# Editing a minibinder against a PQQ-binding-like beta-propeller protein

The target is a PQQ-binding-like beta-propeller repeat protein from Candidatus Microthrix sp., possibly a single domain of it.

Target sequence: MTAGLVVVVGNEGKLVAFDRDSGRVQWARQVQAPARATPVMVDGAMVVGSCDGLLRAWDLGLDGPEERWSLNVGGCIESPVTAWAGRLFVPQRNGGLVVVGSADAAAG

Starting binder: LKNYKEIEVPMRNPKKAESKKERKARLRGRRELLKYFSESLVERIEEVAEEKGFDGIVVIIFN

Computed backbone of the complex, before any changes:
């Protein structure tokens, strides 16, 4: 339940959620993420990479971020992840690109 | 399917001089936020972002 919540994504995976009506900080948390704010929203979840090689999806709720899923794509993910045509494009430090998605359409 | 919007807002770095291009981008992002939020909420967001030293933010709006 995220109605009435405004989530601000800053550097290094720092998140600050504001109550939209009062402007009070509802919560502040940090997740594993690149130095720059580079989230992409997929199916209502915030997706970010990390230099630990994991691509993580977070549900942002009233009590903070909750991991929806994670995927070990390897390498160091420090560039923006992009979503296109039902797939995620995950650039890696070594210049490689990992494409996450499924012909089954069930890979969310 | 999902009701959300992402707004990128460059933030002012008080330790550096801000170029005209940077100022224009920051003010454009601020104007975008004002389409959805009161001036007082936008000021609160900017205040917290500055306190935390963010050089840019992405504001996620659910609904």
């Amino acid at each position: 339940m995220t109605a009435g919540l405004v989530v601000v994504v800053g550097n290094e995976g720092k998140l600050v959620a504001f109550d939209r009506d009062s402007g009070r900080v509802q919560w502040a948390r940090q997740v594993q993420a690149p130095a720059r704010a580079t989230p992409v929203m997929v199916d209502g979840a915030m997706v970010v990479g990390s230099c630990d090689g994991l691509l993580r999806a977070w549900d942002l709720g009233l009590d903070g971020p909750e991991e929806r899923w994670s995927l070990n794509v390897g390498g160091c993910i420090e560039s923006p992840v992009t979503a296109w045509a039902g797939r995620l494009f995950v650039p890696q430090r070594n210049g490689g690109l990992v494409v996450v998605g499924s012909a089954d359409a069930a890979a969310g | 399917l999902k009701n959300y919007k992402e707004i990128e807002v460059p933030m002012r770095n008080p330790k550096k001089a801000e170029s005209k291009k940077e100022r224009k981008a920051r003010l454009r992002g601020r104007r975008e936020l004002l389409k959805y939020f009161s001036e007082s909420l936008v000021e609160r967001i900017e205040e917290v972002a500055e306190e935390k030293g963010f050089d840019g933010i992405v504001v996620i709006i659910f609904n």

All structures and binding effects described here come from computation, and none has been measured.

## Helix 2 and the loop before it

The first step, I45A, gives a far poorer predicted binder. In helix 2 of the binder, I45 rests against target V8 and F18, whereas the alanine variant cannot be placed reliably on the target. A lone methyl group probably leaves a gap in this hydrophobic patch. The starting design remains the parent, the design on which the next edit is made.

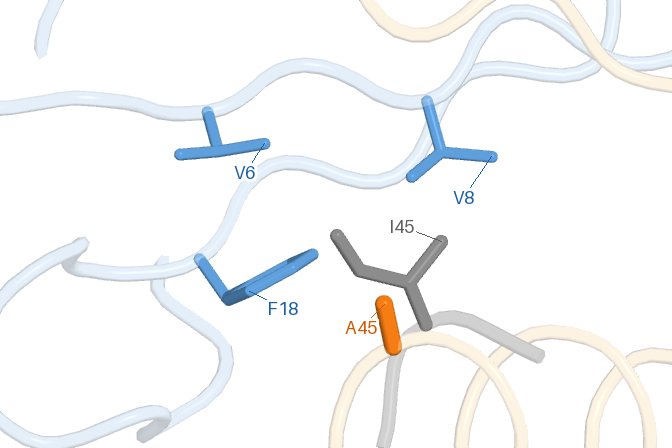
I45A beside target V6, V8 and F18, with the old side chain in gray, the new one in orange and target residues in blue. Throughout, dashed lines are the polar contacts of just the one model drawn; the text counts only contacts that most of the models share.

F37Q, in the binder's loop between the helices, outperforms the parent in silico. The phenylalanine lies against target V6 and R20. Glutamine keeps only the R20 contact, while binder L41 now reaches target F18. Removing a bulky ring may let helix 2 settle more comfortably. This variant becomes the parent.

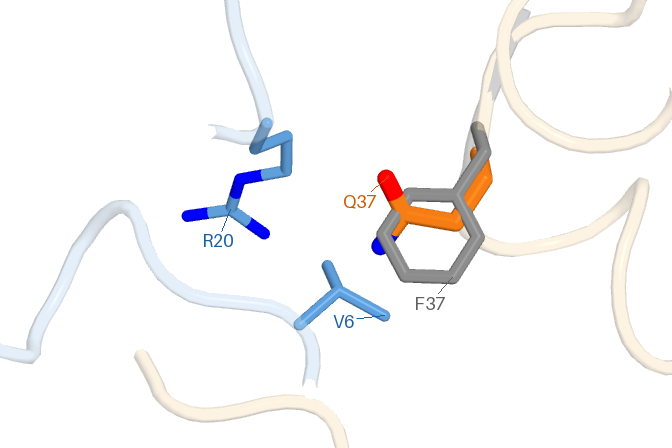
F37Q with target V6 and R20.

## Strand 2

With F62H, near the binder's C-terminus, the design is again a better predicted binder. F62 makes a backbone hydrogen bond with target L5 and touches target V7, M41 and L60, while histidine sits against target A3 instead. Elsewhere, binder Y4 and I60 pick up target M1, binder V59 meets target V8, and binder Q37 loses its hold on target R20. The benefit may come from this wider rearrangement more than from the histidine's own contact. F62H is carried forward.

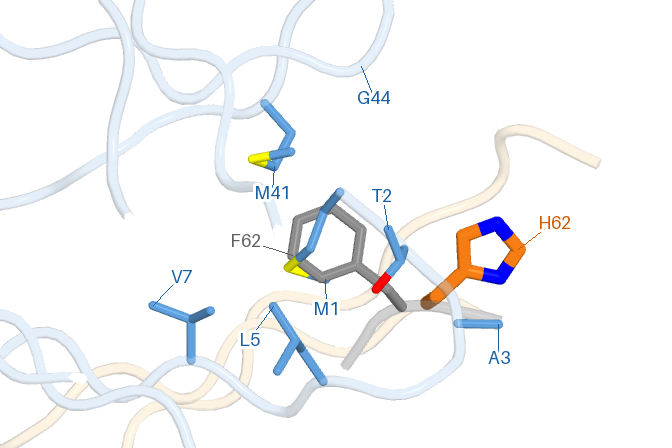
F62H among target residues including A3, L5, V7 and M41.

I57V performs about as well as the parent in silico. Valine is one carbon shorter but still reaches target V8, which may be all this strand position requires. Binder L41 gains a contact with target V6, and binder D55 loses a hydrogen bond to target N11. The parent keeps I57.

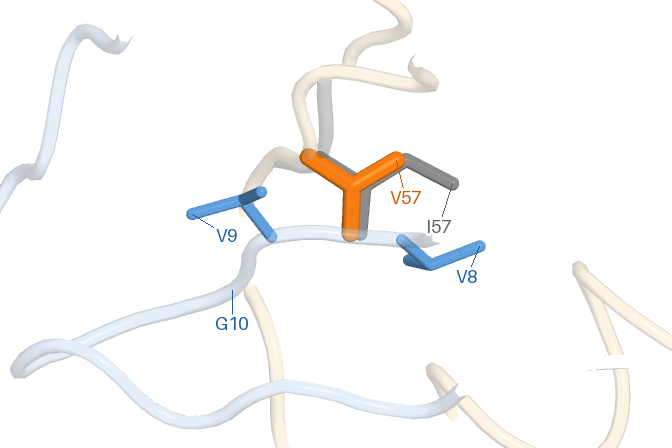
I57V next to target V8, V9 and G10.

Next door, V58M is neither a better nor a poorer predicted binder. Both residues pair with target V9 through the backbone and lean on target P39. The longer methionine finds no new partner, and the edit is dropped.

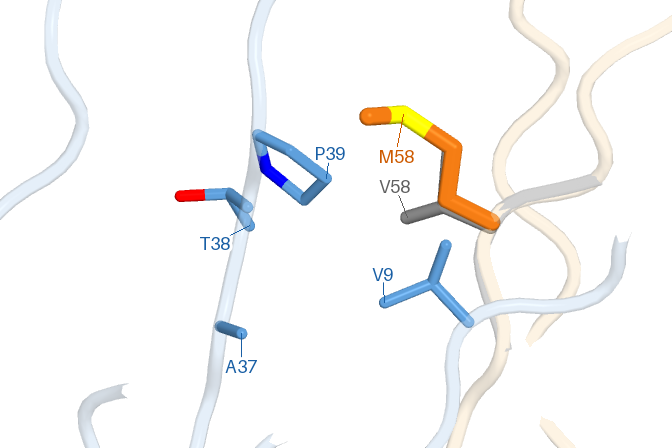
V58M with target V9, A37, T38 and P39.

## The contacts near target R20 and M41

Y36R, in helix 1 of the binder, underperforms badly in silico. The parent's tyrosine only grazes target R20, yet with arginine there is no dependable model of the complex. A positive charge near R20 could be unfavorable, or the edit could disturb the binder's own helix; so slight a contact cannot settle the question. Y36 stays.

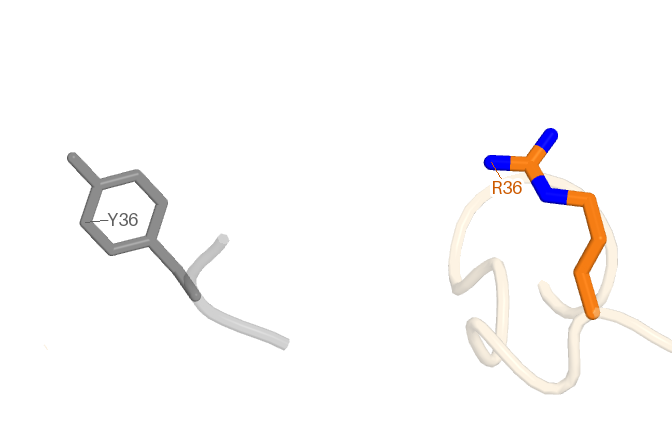
Y36R laid onto the parent's pose, with no target residue near enough to be drawn.

Back on strand 2, I60V makes a much poorer predicted binder. Binder I60 nestles among target M1, V9, P39, M41 and M46. Valine preserves the backbone hydrogen bond with target V7 but, of those neighbors, touches only M41, and binder D55 loses a hydrogen bond to target N11. The thinner hydrophobic contact seems costly in this particular parent, which is retained.

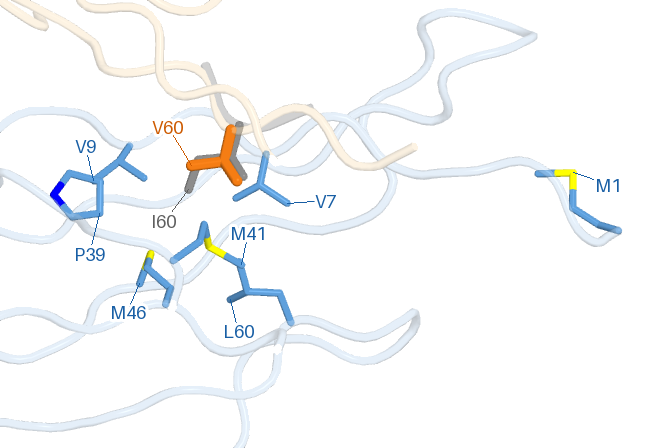
I60V among target residues including M1, V9, P39, M41 and M46.

Q37L outperforms the parent in silico. Glutamine now merely brushes target V6 and R20, whereas leucine makes a firm nonpolar contact with V6. The backbone of binder Y36 gains a hydrogen bond to target R20, although binder R44 loses one to the backbone of target G23. Leucine may suit the loop by being nonpolar without the original ring's bulk, but the gain need not come from V6 itself. The new parent carries L37 and H62.

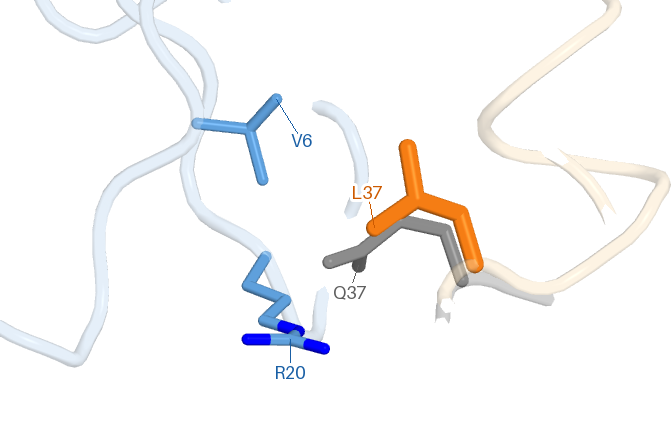
Q37L with target V6 and R20.

Y36H leaves the design level with this parent in silico. The hydrogen bond to target R20 comes from the binder's main chain, so histidine makes it just as tyrosine does. The edit is not kept.

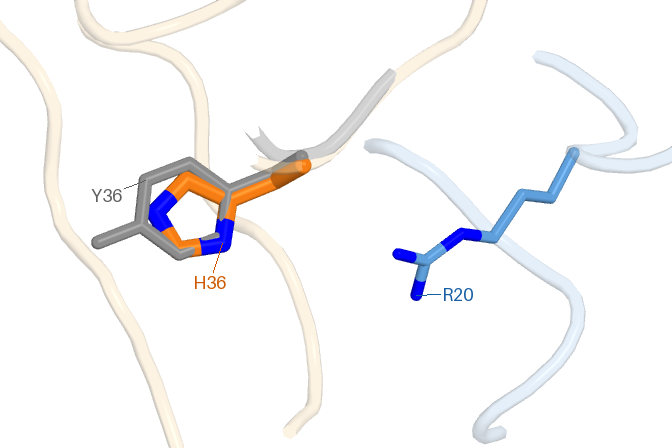
Y36H beside target R20.

L41V is likewise a comparable predicted binder. In helix 2, leucine touches target F18 and R20, while the shorter valine gives up both and meets target G23. The leucine's contacts therefore appear dispensable, though L41 stays in the parent.

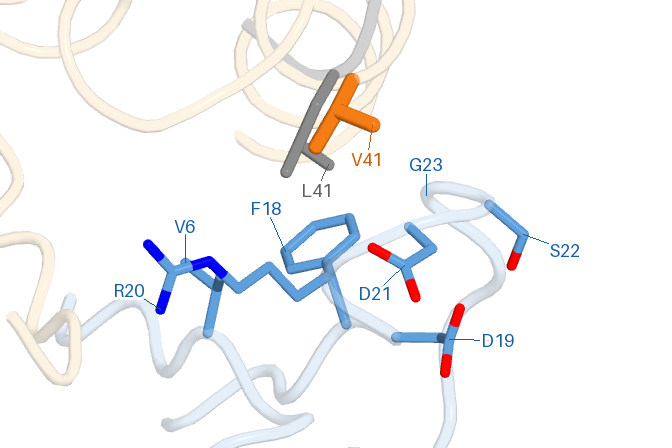
L41V with target V6, F18 and the stretch from D19 to G23.

I60V, now made on the parent carrying L37, performs about the same as that parent in silico. Valine loses target V9 and M46, but holds M1, M41 and the backbone bond with V7. The same edit was very costly alongside binder Q37, so L37 may steady the complex enough to absorb a smaller side chain here. An edit's effect can depend on the rest of the sequence. I60 is retained.

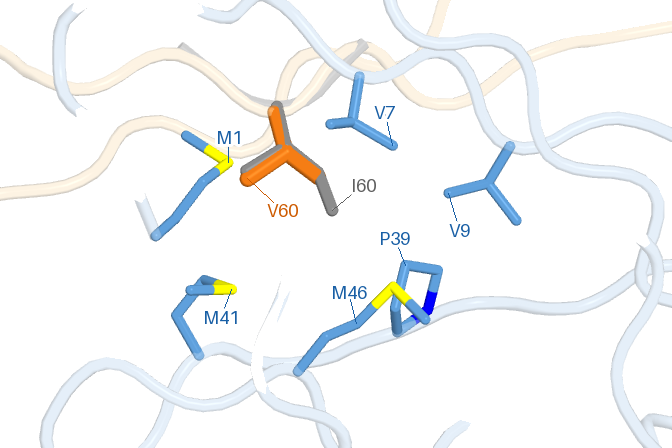
I60V in the L37 parent, with target residues including M1, V7, V9, M41 and M46.

L37A also matches the parent in silico. Alanine loses target V6 and has no lasting contact of its own. Meanwhile, binder R44 touches target G23 and hydrogen-bonds to its backbone, and binder F54 meets target N11. These gains may compensate, and they suggest that touching V6 is optional. The parent keeps L37.

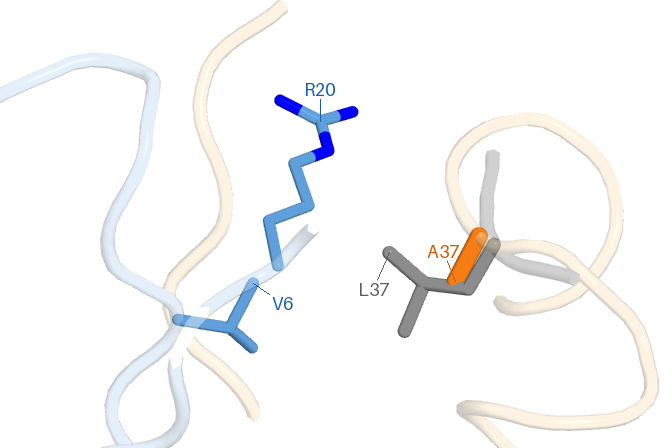
L37A with target V6 and R20.

I60L yields an equally good predicted binder, or nearly so. Leucine keeps the contacts with target M1, V9, M41 and M46, and adds side-chain contact with target V7 to the existing backbone bond. This hydrophobic site seems to accept either branching pattern, and the parent is unchanged.

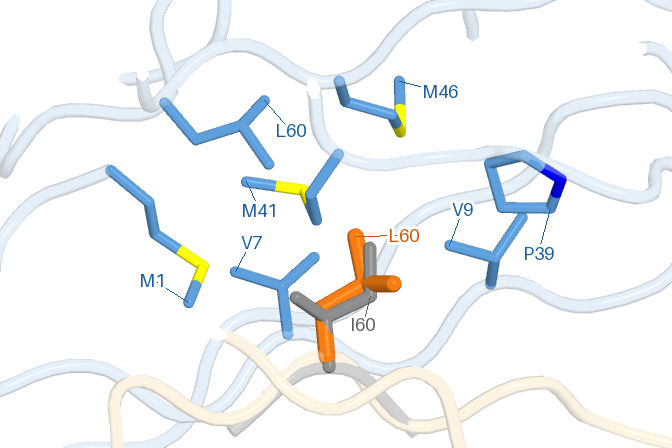
I60L among target residues including M1, V7, V9, M41 and M46.

## The helices and the strand beside them

Y36D underperforms in silico. Aspartate keeps the backbone hydrogen bond to target R20 but forms no salt bridge with it, despite the opposite charge. Binder V59 loses target V8, while binder F54 gains target N11. Since arginine also fared poorly, charge of either sign may be unwelcome at this helix position, though the contacts do not show why. The edit is discarded.

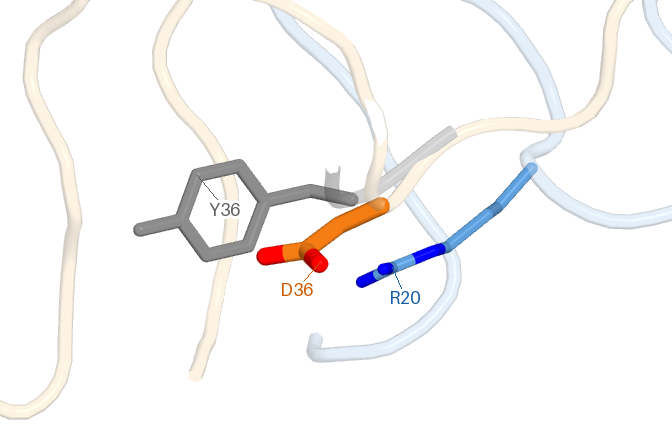
Y36D beside target R20.

I45F is a far poorer predicted binder. Where isoleucine fits against target V8 and F18, phenylalanine leaves the binder without a trustworthy placement. The ring is hydrophobic, but probably too large and rigid for the space. I45 stays.

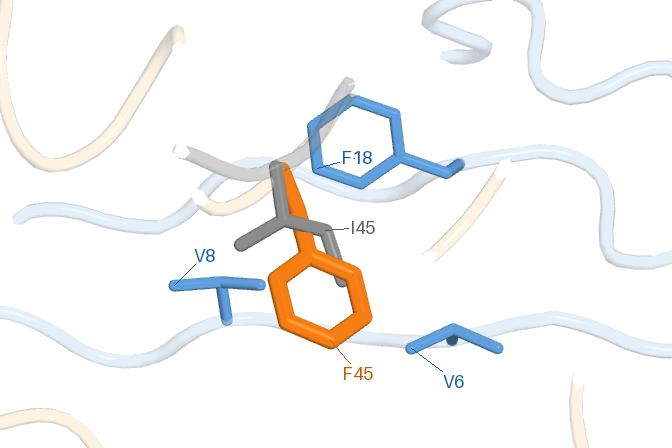
I45F with target V6, V8 and F18.

On strand 2, I61V makes no real difference in silico. Both side chains only skim target M1, V6 and R20, so trimming a carbon presumably removes little of use. The parent keeps I61.

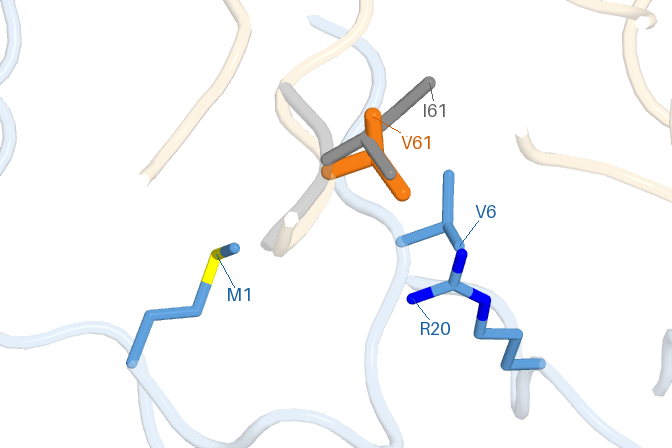
I61V near target M1, V6 and R20.

I45Y falls far below the parent as a predicted binder. Again no reliable complex emerges to replace the fit of isoleucine against target V8 and F18. Tyrosine brings a ring and a polar hydroxyl to a nonpolar patch. Together with alanine and phenylalanine, it points to a site that is selective for size and shape. The edit is rejected.

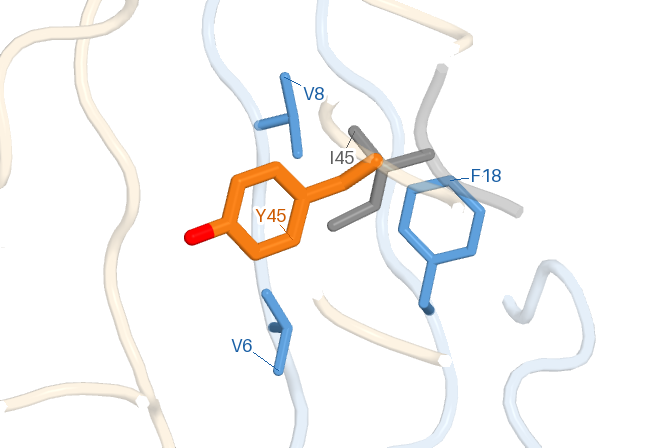
I45Y with target V6, V8 and F18.

Y36L performs on a par with the parent in silico. The backbone hydrogen bond to target R20 persists, and leucine, like histidine, seems an acceptable, largely uncharged substitute for tyrosine. The parent stands.

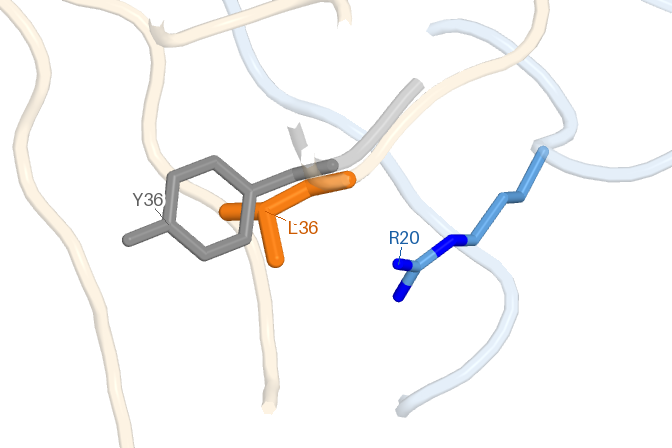
Y36L beside target R20.

## The resulting complex

The best design differs from the start by F37L/F62H, with the leucine reached by way of glutamine. It is a far better predicted binder than the starting design, and its interface is modelled with confidence.

Final binder: LKNYKEIEVPMRNPKKAESKKERKARLRGRRELLKYLSESLVERIEEVAEEKGFDGIVVIIHN

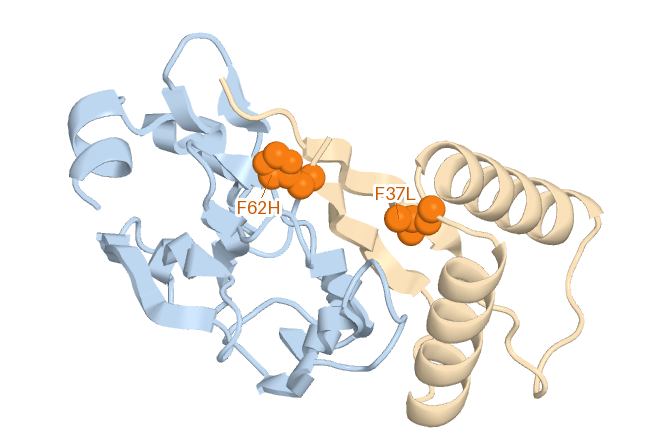
The whole final complex, with the target in pale blue, the binder in pale orange and the side chains that differ from the start as orange spheres.

## What the predictions favor

The predictions favor a binder that pairs a strand with the target and covers the neighboring hydrophobic surface with a helix. Binder V58 and I60 supply the backbone pairing with target V9 and V7. Position 60 suits isoleucine or leucine, which reach target M1, V9, M41 and M46; valine there is a risk that depends on the parent. Positions 57, 58 and 61 accept the nonpolar swaps tried.

On helix 2, position 45 calls for isoleucine against target V8 and F18, and both alanine and aromatic rings are best avoided. Position 41 tolerates valine as well as leucine. The original phenylalanines are disfavored at 37, where leucine or alanine does best, and at 62, where histidine lies by target A3. Position 36 bonds to target R20 through its backbone and accepts tyrosine, histidine or leucine, but arginine and aspartate should be avoided.

The modelled interface also includes binder Y4 and E6 at target M41, binder R44, V48 and K52 over target F18 and V16, and binder F54 against target G10 and K14. Binder D55 hydrogen-bonds to target N11 and forms a salt bridge with target R36. These positions were never edited, so their side-chain preferences remain untested.